# Shaping a minibinder against a DinB-like protein

The target is a DinB-like domain-containing protein from Arcticibacter: MEKTFYTIKITRENFLKLISDLSIESLNEIPAGFKNNIIWNLGHIIASQQIICYEFTGNTPLIESQQISNYRNGTKPENFINSDELEVMKSNLLSTIDRTEIDLRNDLFEAFKPKLLQFGLKLENVKDAINYVPIHDAIHLGYSLALKRMINH

The starting binder has 64 residues: MTPAEVFLEDLKYFAQFLRRQFKANGFSPEIVELGKKAFEELIKEYEEAIANGSDEVLDLDLDF

Predicted structure:
Amino acid sequence: MEKTFYTIKITRENFLKLISDLSIESLNEIPAGFKNNIIWNLGHIIASQQIICYEFTGNTPLIESQQISNYRNGTKPENFINSDELEVMKSNLLSTIDRTEIDLRNDLFEAFKPKLLQFGLKLENVKDAINYVPIHDAIHLGYSLALKRMINH
Amino acid sequence: MTPAEVFLEDLKYFAQFLRRQFKANGFSPEIVELGKKAFEELIKEYEEAIANGSDEVLDLDLDF
């Protein structure tokens, strides 16, 4: 699993680089033809990883419950996110992955609720979930690059 | 390019990025195939949407 955690962090560092030259206004913008913004994608990859690793194993997520409810599947941007809130999200992006690795080594994840994905793939245990994270992250990185290219200034 | 076409292009780019990361880090063929299938299904979905005249990018809700 060590290589999976490394790959997740590299992918997430690429997300941070992608957004590093954008204003807070741009990060909140929903361009024509899109249903969300870059901040939503940042919150979503954090929340999604916490759901499939912690909630699916009966554990309390490492982030506040409001961050889960604001960014889980079926949500959309409803409020402007300020720079202080963004810095918390950026910190959580990597720190949640480091803590998930520790929690896996400490056998925190004793049960798992199986999940069938849209691609015909089944997550049967927490290791399946962790191996899916870099795939899910890369999809949303692609979405966020598309958002960035459509934000015209 | 339309928003859907922009996203399709970037999806293909990050599919290759992830494939390179998996190979460089010695991931099993099963995990490499998993990533390939996930991206291929999304690429196919967007190719069909564009062929049917859609310009919009869909929600990427993957059930969580």

The site centers on a target helix running through I135, A138, I139, G142, Y143, A146 and R149. The binder lays two helices against this region, reaching target T7 and N14 on one side and F119 on the other. Its long closing loop passes target G33 and ends in a tail near I52 and L117.

A prediction model supplies every structure and outcome here, and nothing is measured in the lab. Each round edits the best design so far and is compared with it.

## The tail and the helical faces

Round 1. What does D to N at position 63, in the tail, do?

Result: The variant is less likely to bind, by the model, and is dropped. D63 only grazes target N73, L117 and Q118, and asparagine does the same while also brushing K115. The lost negative charge may matter, but these faint contacts do not explain the decline.

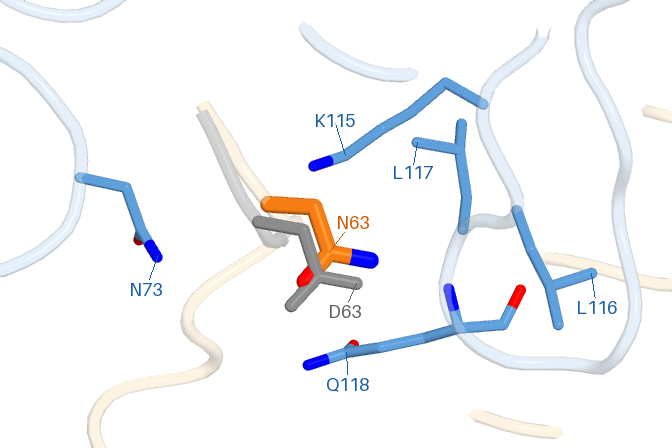
D to N at position 63, with the old side chain gray, the new one orange, and target residues including N73, L117 and Q118 blue. Here and below, any dashes link polar atoms that lie close in one sampled model; the text goes by what most predictions agree on, which may be fewer bonds.

Round 2. How does I to R at position 31, in helix 2, fare?

Result: It scores far below the starting design, which stays. I31 rests against target N131, whereas with arginine the model cannot place the binder reliably. A long, charged side chain may fit poorly where a compact, nonpolar one sits.

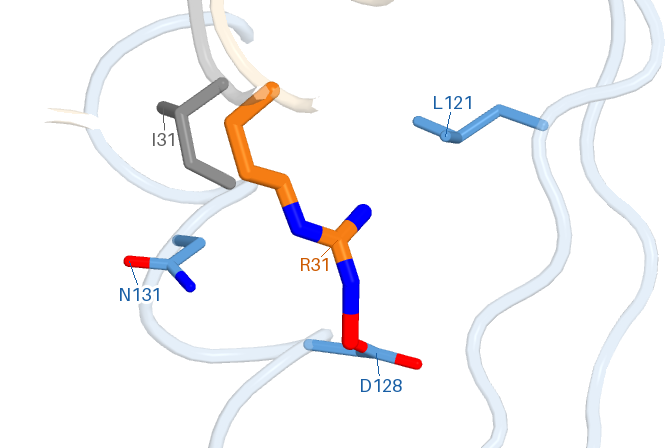
I to R at position 31, with target L121, D128 and N131.

Round 3. What follows from F to H at position 7, in helix 1?

Result: The model rates binding as more likely, and H7 is carried forward. Phenylalanine lies against target G142, Y143 and A146, and histidine keeps the latter two. Elsewhere, binder F64 gains target I51, while binder L60 loses H140 and Y143. A smaller, more polar ring may suit this spot, though the contacts give no clear reason.

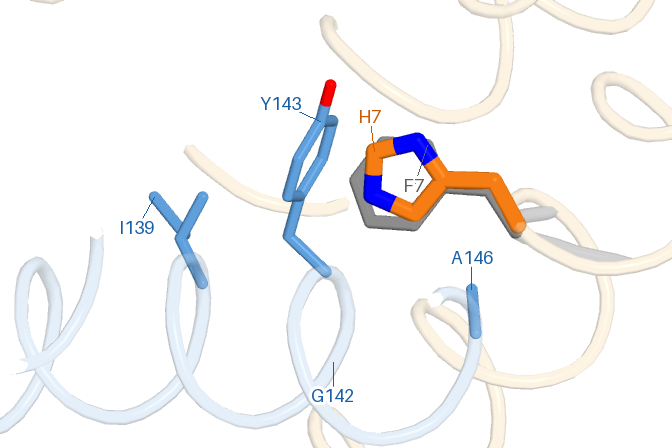
F to H at position 7, with target G142, Y143 and A146.

Round 4. What about F to Y at position 17, also in helix 1?

Result: This scores above the H7 design and is kept. Phenylalanine simply leans on target T11 and N14. Tyrosine still touches T11 and hydrogen bonds to both. Giving these polar residues a hydroxyl partner probably accounts for the gain, which comes even as the tail loses some contacts.

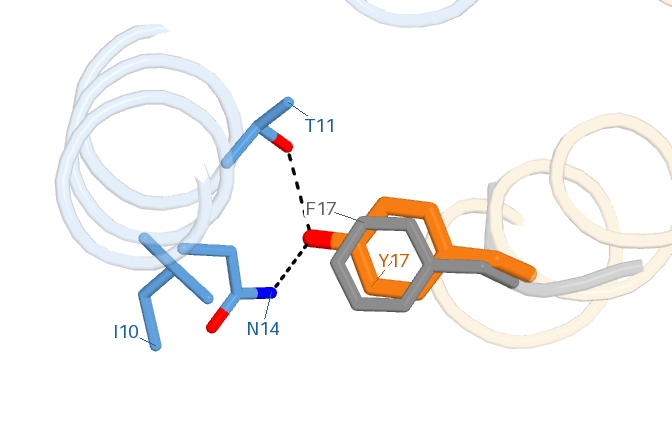
F to Y at position 17, with target I10, T11 and N14.

## Around target F119 and Y6

Round 5. Does K to R at position 37, in helix 2, change anything?

Result: It scores level with the best design so far, so K37 stays. Lysine lies against target F119, while arginine hydrogen bonds to that residue's backbone. Either long, basic side chain appears to serve.

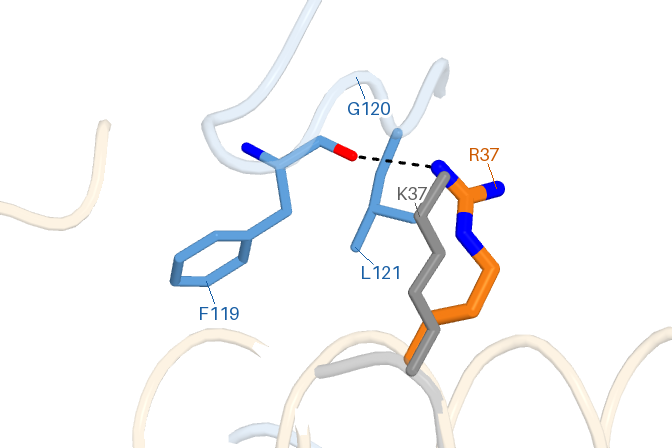
K to R at position 37, with target F119, G120 and L121.

Round 6. How do A to G at position 38, in helix 2, and F to H at position 64, the tail's tip, fare together?

Result: The pair is far less likely to bind, by the model, and is discarded. Beforehand, A38 touches target F119, and F64 nestles among S48, I52, L117 and Y132, with backbone hydrogen bonds to S48 and N73. Afterward, no dependable placement emerges. Glycine can loosen a helix, and histidine brings polarity to a largely nonpolar pocket, so either could be responsible.

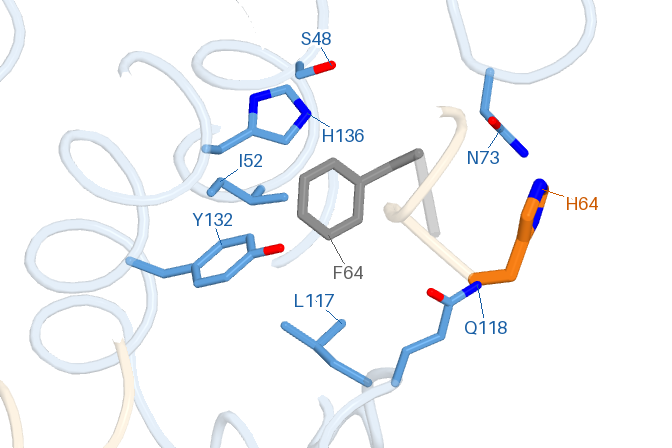
F to H at position 64, with the variant laid onto the earlier design's pose beside target S48, I52, L117 and Y132.

Round 7. What comes of N to Y at position 25, in helix 1?

Result: The edit scores below the best design so far and is set aside. N25 touches target Y6 and hydrogen bonds to T7. Tyrosine touches K3 and Y6 but gives up that bond, which suggests the short polar group is worth more here than a broad ring.

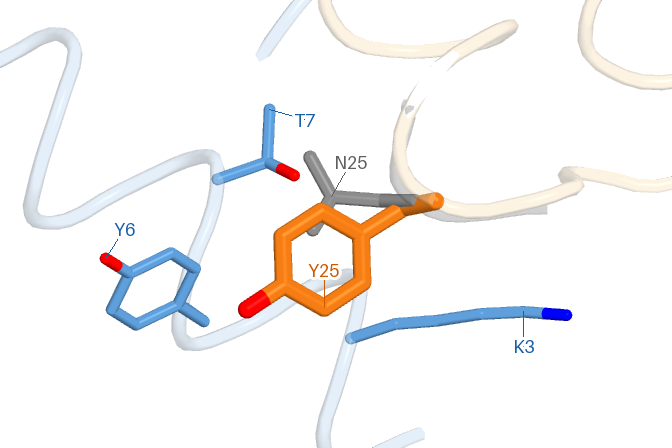
N to Y at position 25, with target K3, Y6 and T7.

Round 8. What happens with L to M at position 42, in helix 2?

Result: The predicted chance of binding is about the same, and L42 remains. Leucine touches target F119 and I139, while methionine keeps only I139. Other contacts shift, including new hydrogen bonds from binder D63 to target H44 and H136, with no net benefit. Both nonpolar side chains seem adequate against I139.

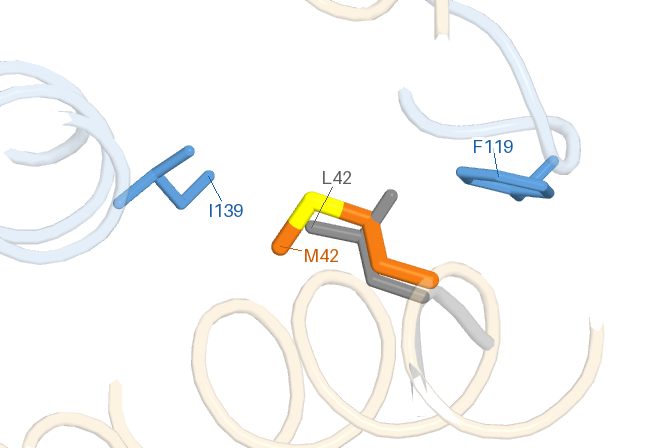
L to M at position 42, with target F119 and I139.

## Near target I139, T7 and I10

Round 9. How does the model judge L to I at position 11, in helix 1?

Result: The variant falls far below the best design so far, and leucine stays. L11 only skims target I139, and isoleucine makes no consistent target contact. So faint a contact hardly explains the loss. Isoleucine branches closer to the backbone and may disturb the binder's own helix or core.

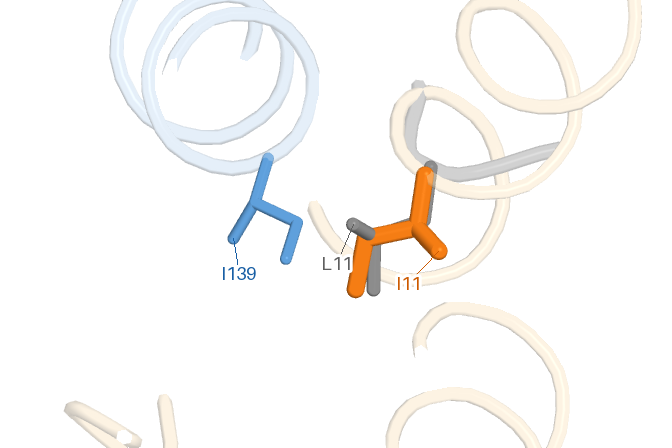
L to I at position 11, with target I139.

Round 10. What is the effect of F to W at position 39, in helix 2?

Result: Binding becomes far less likely, by the model, so F39 is retained. Phenylalanine covers target A138 and I139 in the middle of the site. With tryptophan, the predicted arrangement is uncertain, perhaps because the larger ring system has no room.

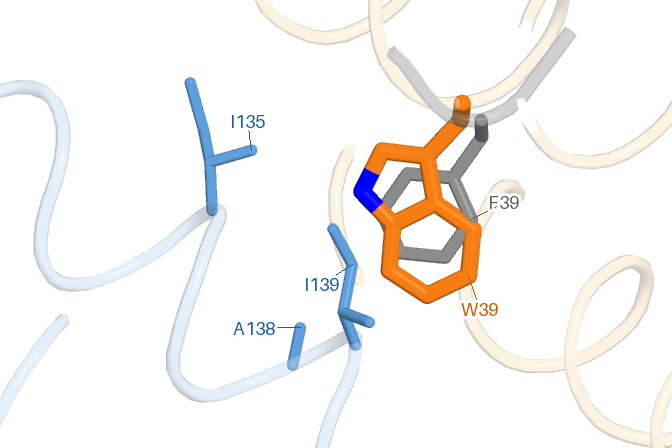
F to W at position 39, with target I135, A138 and I139.

Round 11. What do Q to D at position 21, in helix 1, and D to Q at position 63 do jointly?

Result: Together they score far below the best design so far, and neither is kept. Q21 lightly touches target T7 and I10, but aspartate has no lasting contact. D63 now lies against target L117 and hydrogen bonds to the backbone of Q118, whereas glutamine only brushes these and their neighbors. Binder Y17 also loses its hold on target T11. The blame cannot be divided, although this echoes the decline on replacing D63 in round 1.

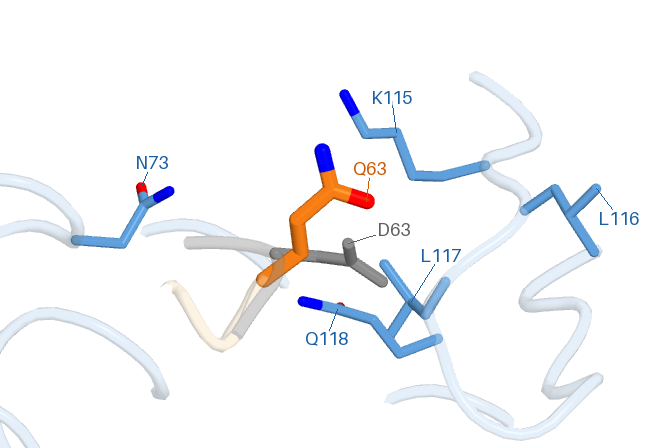
D to Q at position 63, with target K115, L117 and Q118.

## The closing loop and its neighboring helices

Round 12. Does E to R at position 56, in the closing loop, matter?

Result: The model finds binding about as likely as before, and E56 stays. Both side chains touch target G33. Since reversing the charge makes little difference, the charge here seems unimportant.

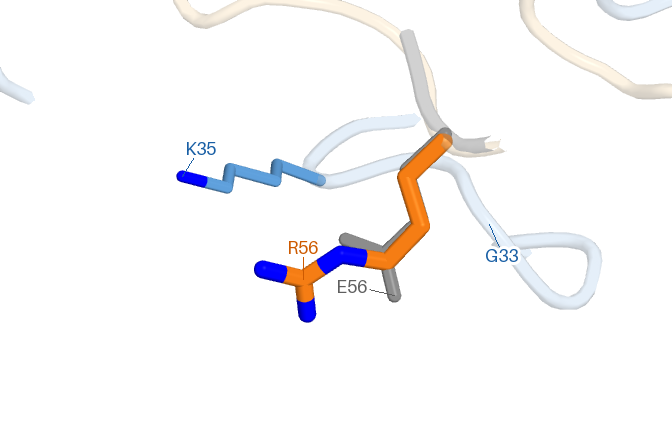
E to R at position 56, with target G33 and K35.

Round 13. What if Q to L at position 21 accompanies E to R at position 56?

Result: This combination scores below the best design so far and is dropped. Leucine sits more firmly against target T7 than glutamine does, R56 only grazes G33, and binder Y17 loses its close fit against target T11. Because the arginine alone is neutral, leucine is the likelier cause. Both replacements at position 21 coincide with lost Y17 contact, so glutamine may help support that neighbor.

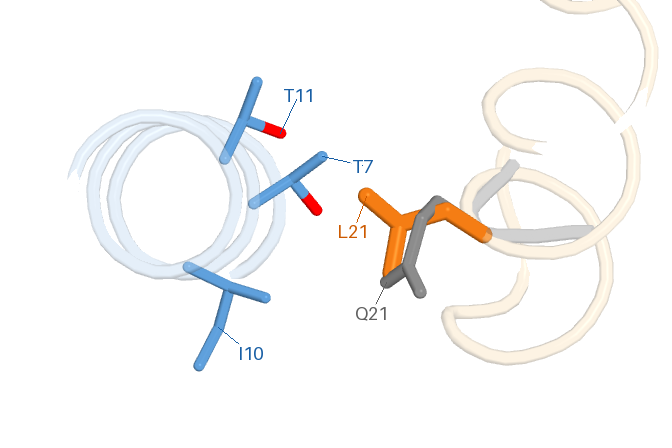
Q to L at position 21, with target T7, I10 and T11.

Round 14. How do A to T at position 38 and V to F at position 57, in the closing loop, turn out?

Result: By the model, this design is far less likely to bind, and both edits are left behind. Threonine keeps target F119 and adds I135. Phenylalanine preserves valine's backbone hydrogen bond with target G33 and its contacts with F34 and Y143. Farther off, binder E9 loses its salt bridge to target R149, P3 loses M150, and Y17 loosens against T11. Extra bulk at either position may be shifting helix 1.

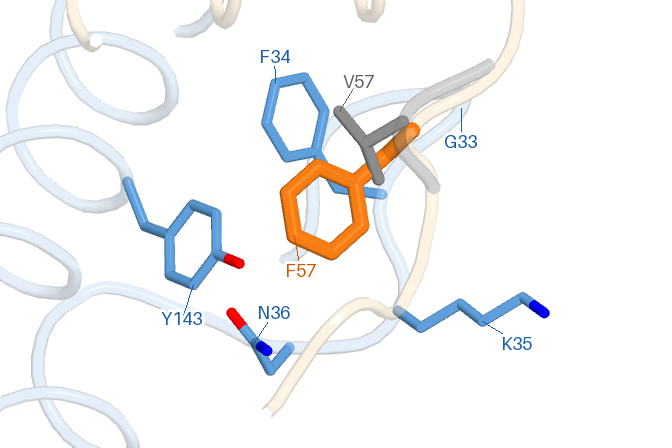
V to F at position 57, with target G33, F34 and Y143.

Round 15. What does E to Q at position 41, in helix 2, bring?

Result: The two designs score about the same, so E41 remains. Each side chain lies along target F119, suggesting that the contact relies on their similar shape more than on charge.

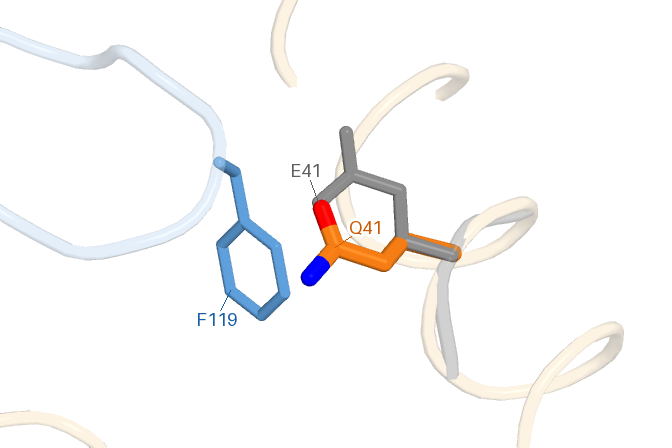
E to Q at position 41, with target F119.

Round 16. How do L to M at position 34, in helix 2, and F to V at position 64 fare as a pair?

Result: They score above the best design so far, and both are kept. Methionine retains leucine's contacts with target L121 and I135 and also reaches Y132. Valine keeps target I52 and L117 and adds F56, while giving up S48, Y132 and the backbone hydrogen bonds to S48 and N73. Flexible methionine may take over Y132 as the smaller valine settles among nonpolar neighbors, but neither edit can be credited alone.

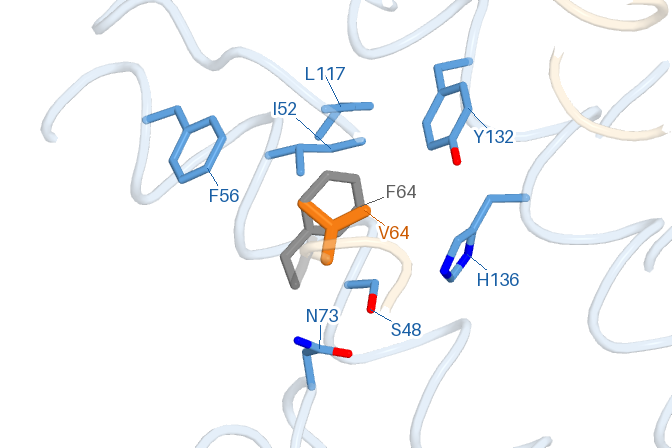
F to V at position 64, with target I52, F56, L117 and Y132.

## What this target wants

The best design overall carries H7, Y17, M34 and V64, and scores far above the start with a confidently predicted interface: MTPAEVHLEDLKYFAQYLRRQFKANGFSPEIVEMGKKAFEELIKEYEEAIANGSDEVLDLDLDV

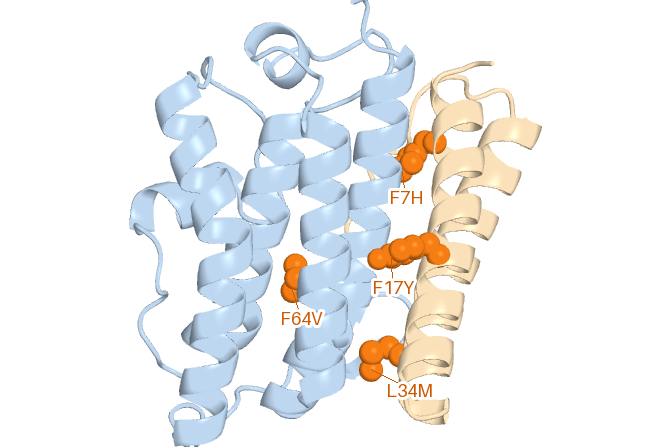
The whole final complex, with the target pale blue, the binder pale orange, and side chains that differ from the start as orange spheres.

The predictions favor a nonpolar center, with binder F14, L18, F22, F39 and L42 covering the target helix from P134 to L145. At one end, binder E9 and D10 form salt bridges with target R149, while V57 hydrogen bonds to the backbone of G33. Of these positions, only 39 and 42 are varied alone, so the other roles are read from the modelled structure.

Around that center, the model prefers well-placed polar groups: histidine at 7 beside target Y143, tyrosine at 17 for T11 and N14, asparagine at 25 for T7, and aspartate at 63 near Q118. Glutamine at 21 also appears worth keeping. Nonpolar M34 and V64 are favored as a pair, and positions 37, 41, 42 and 56 tolerate the substitutions tried.

The predictions argue most strongly against arginine at 31, isoleucine at 11 and tryptophan at 39. Replacing the small A38 is also suspect, though it is only tried alongside other edits.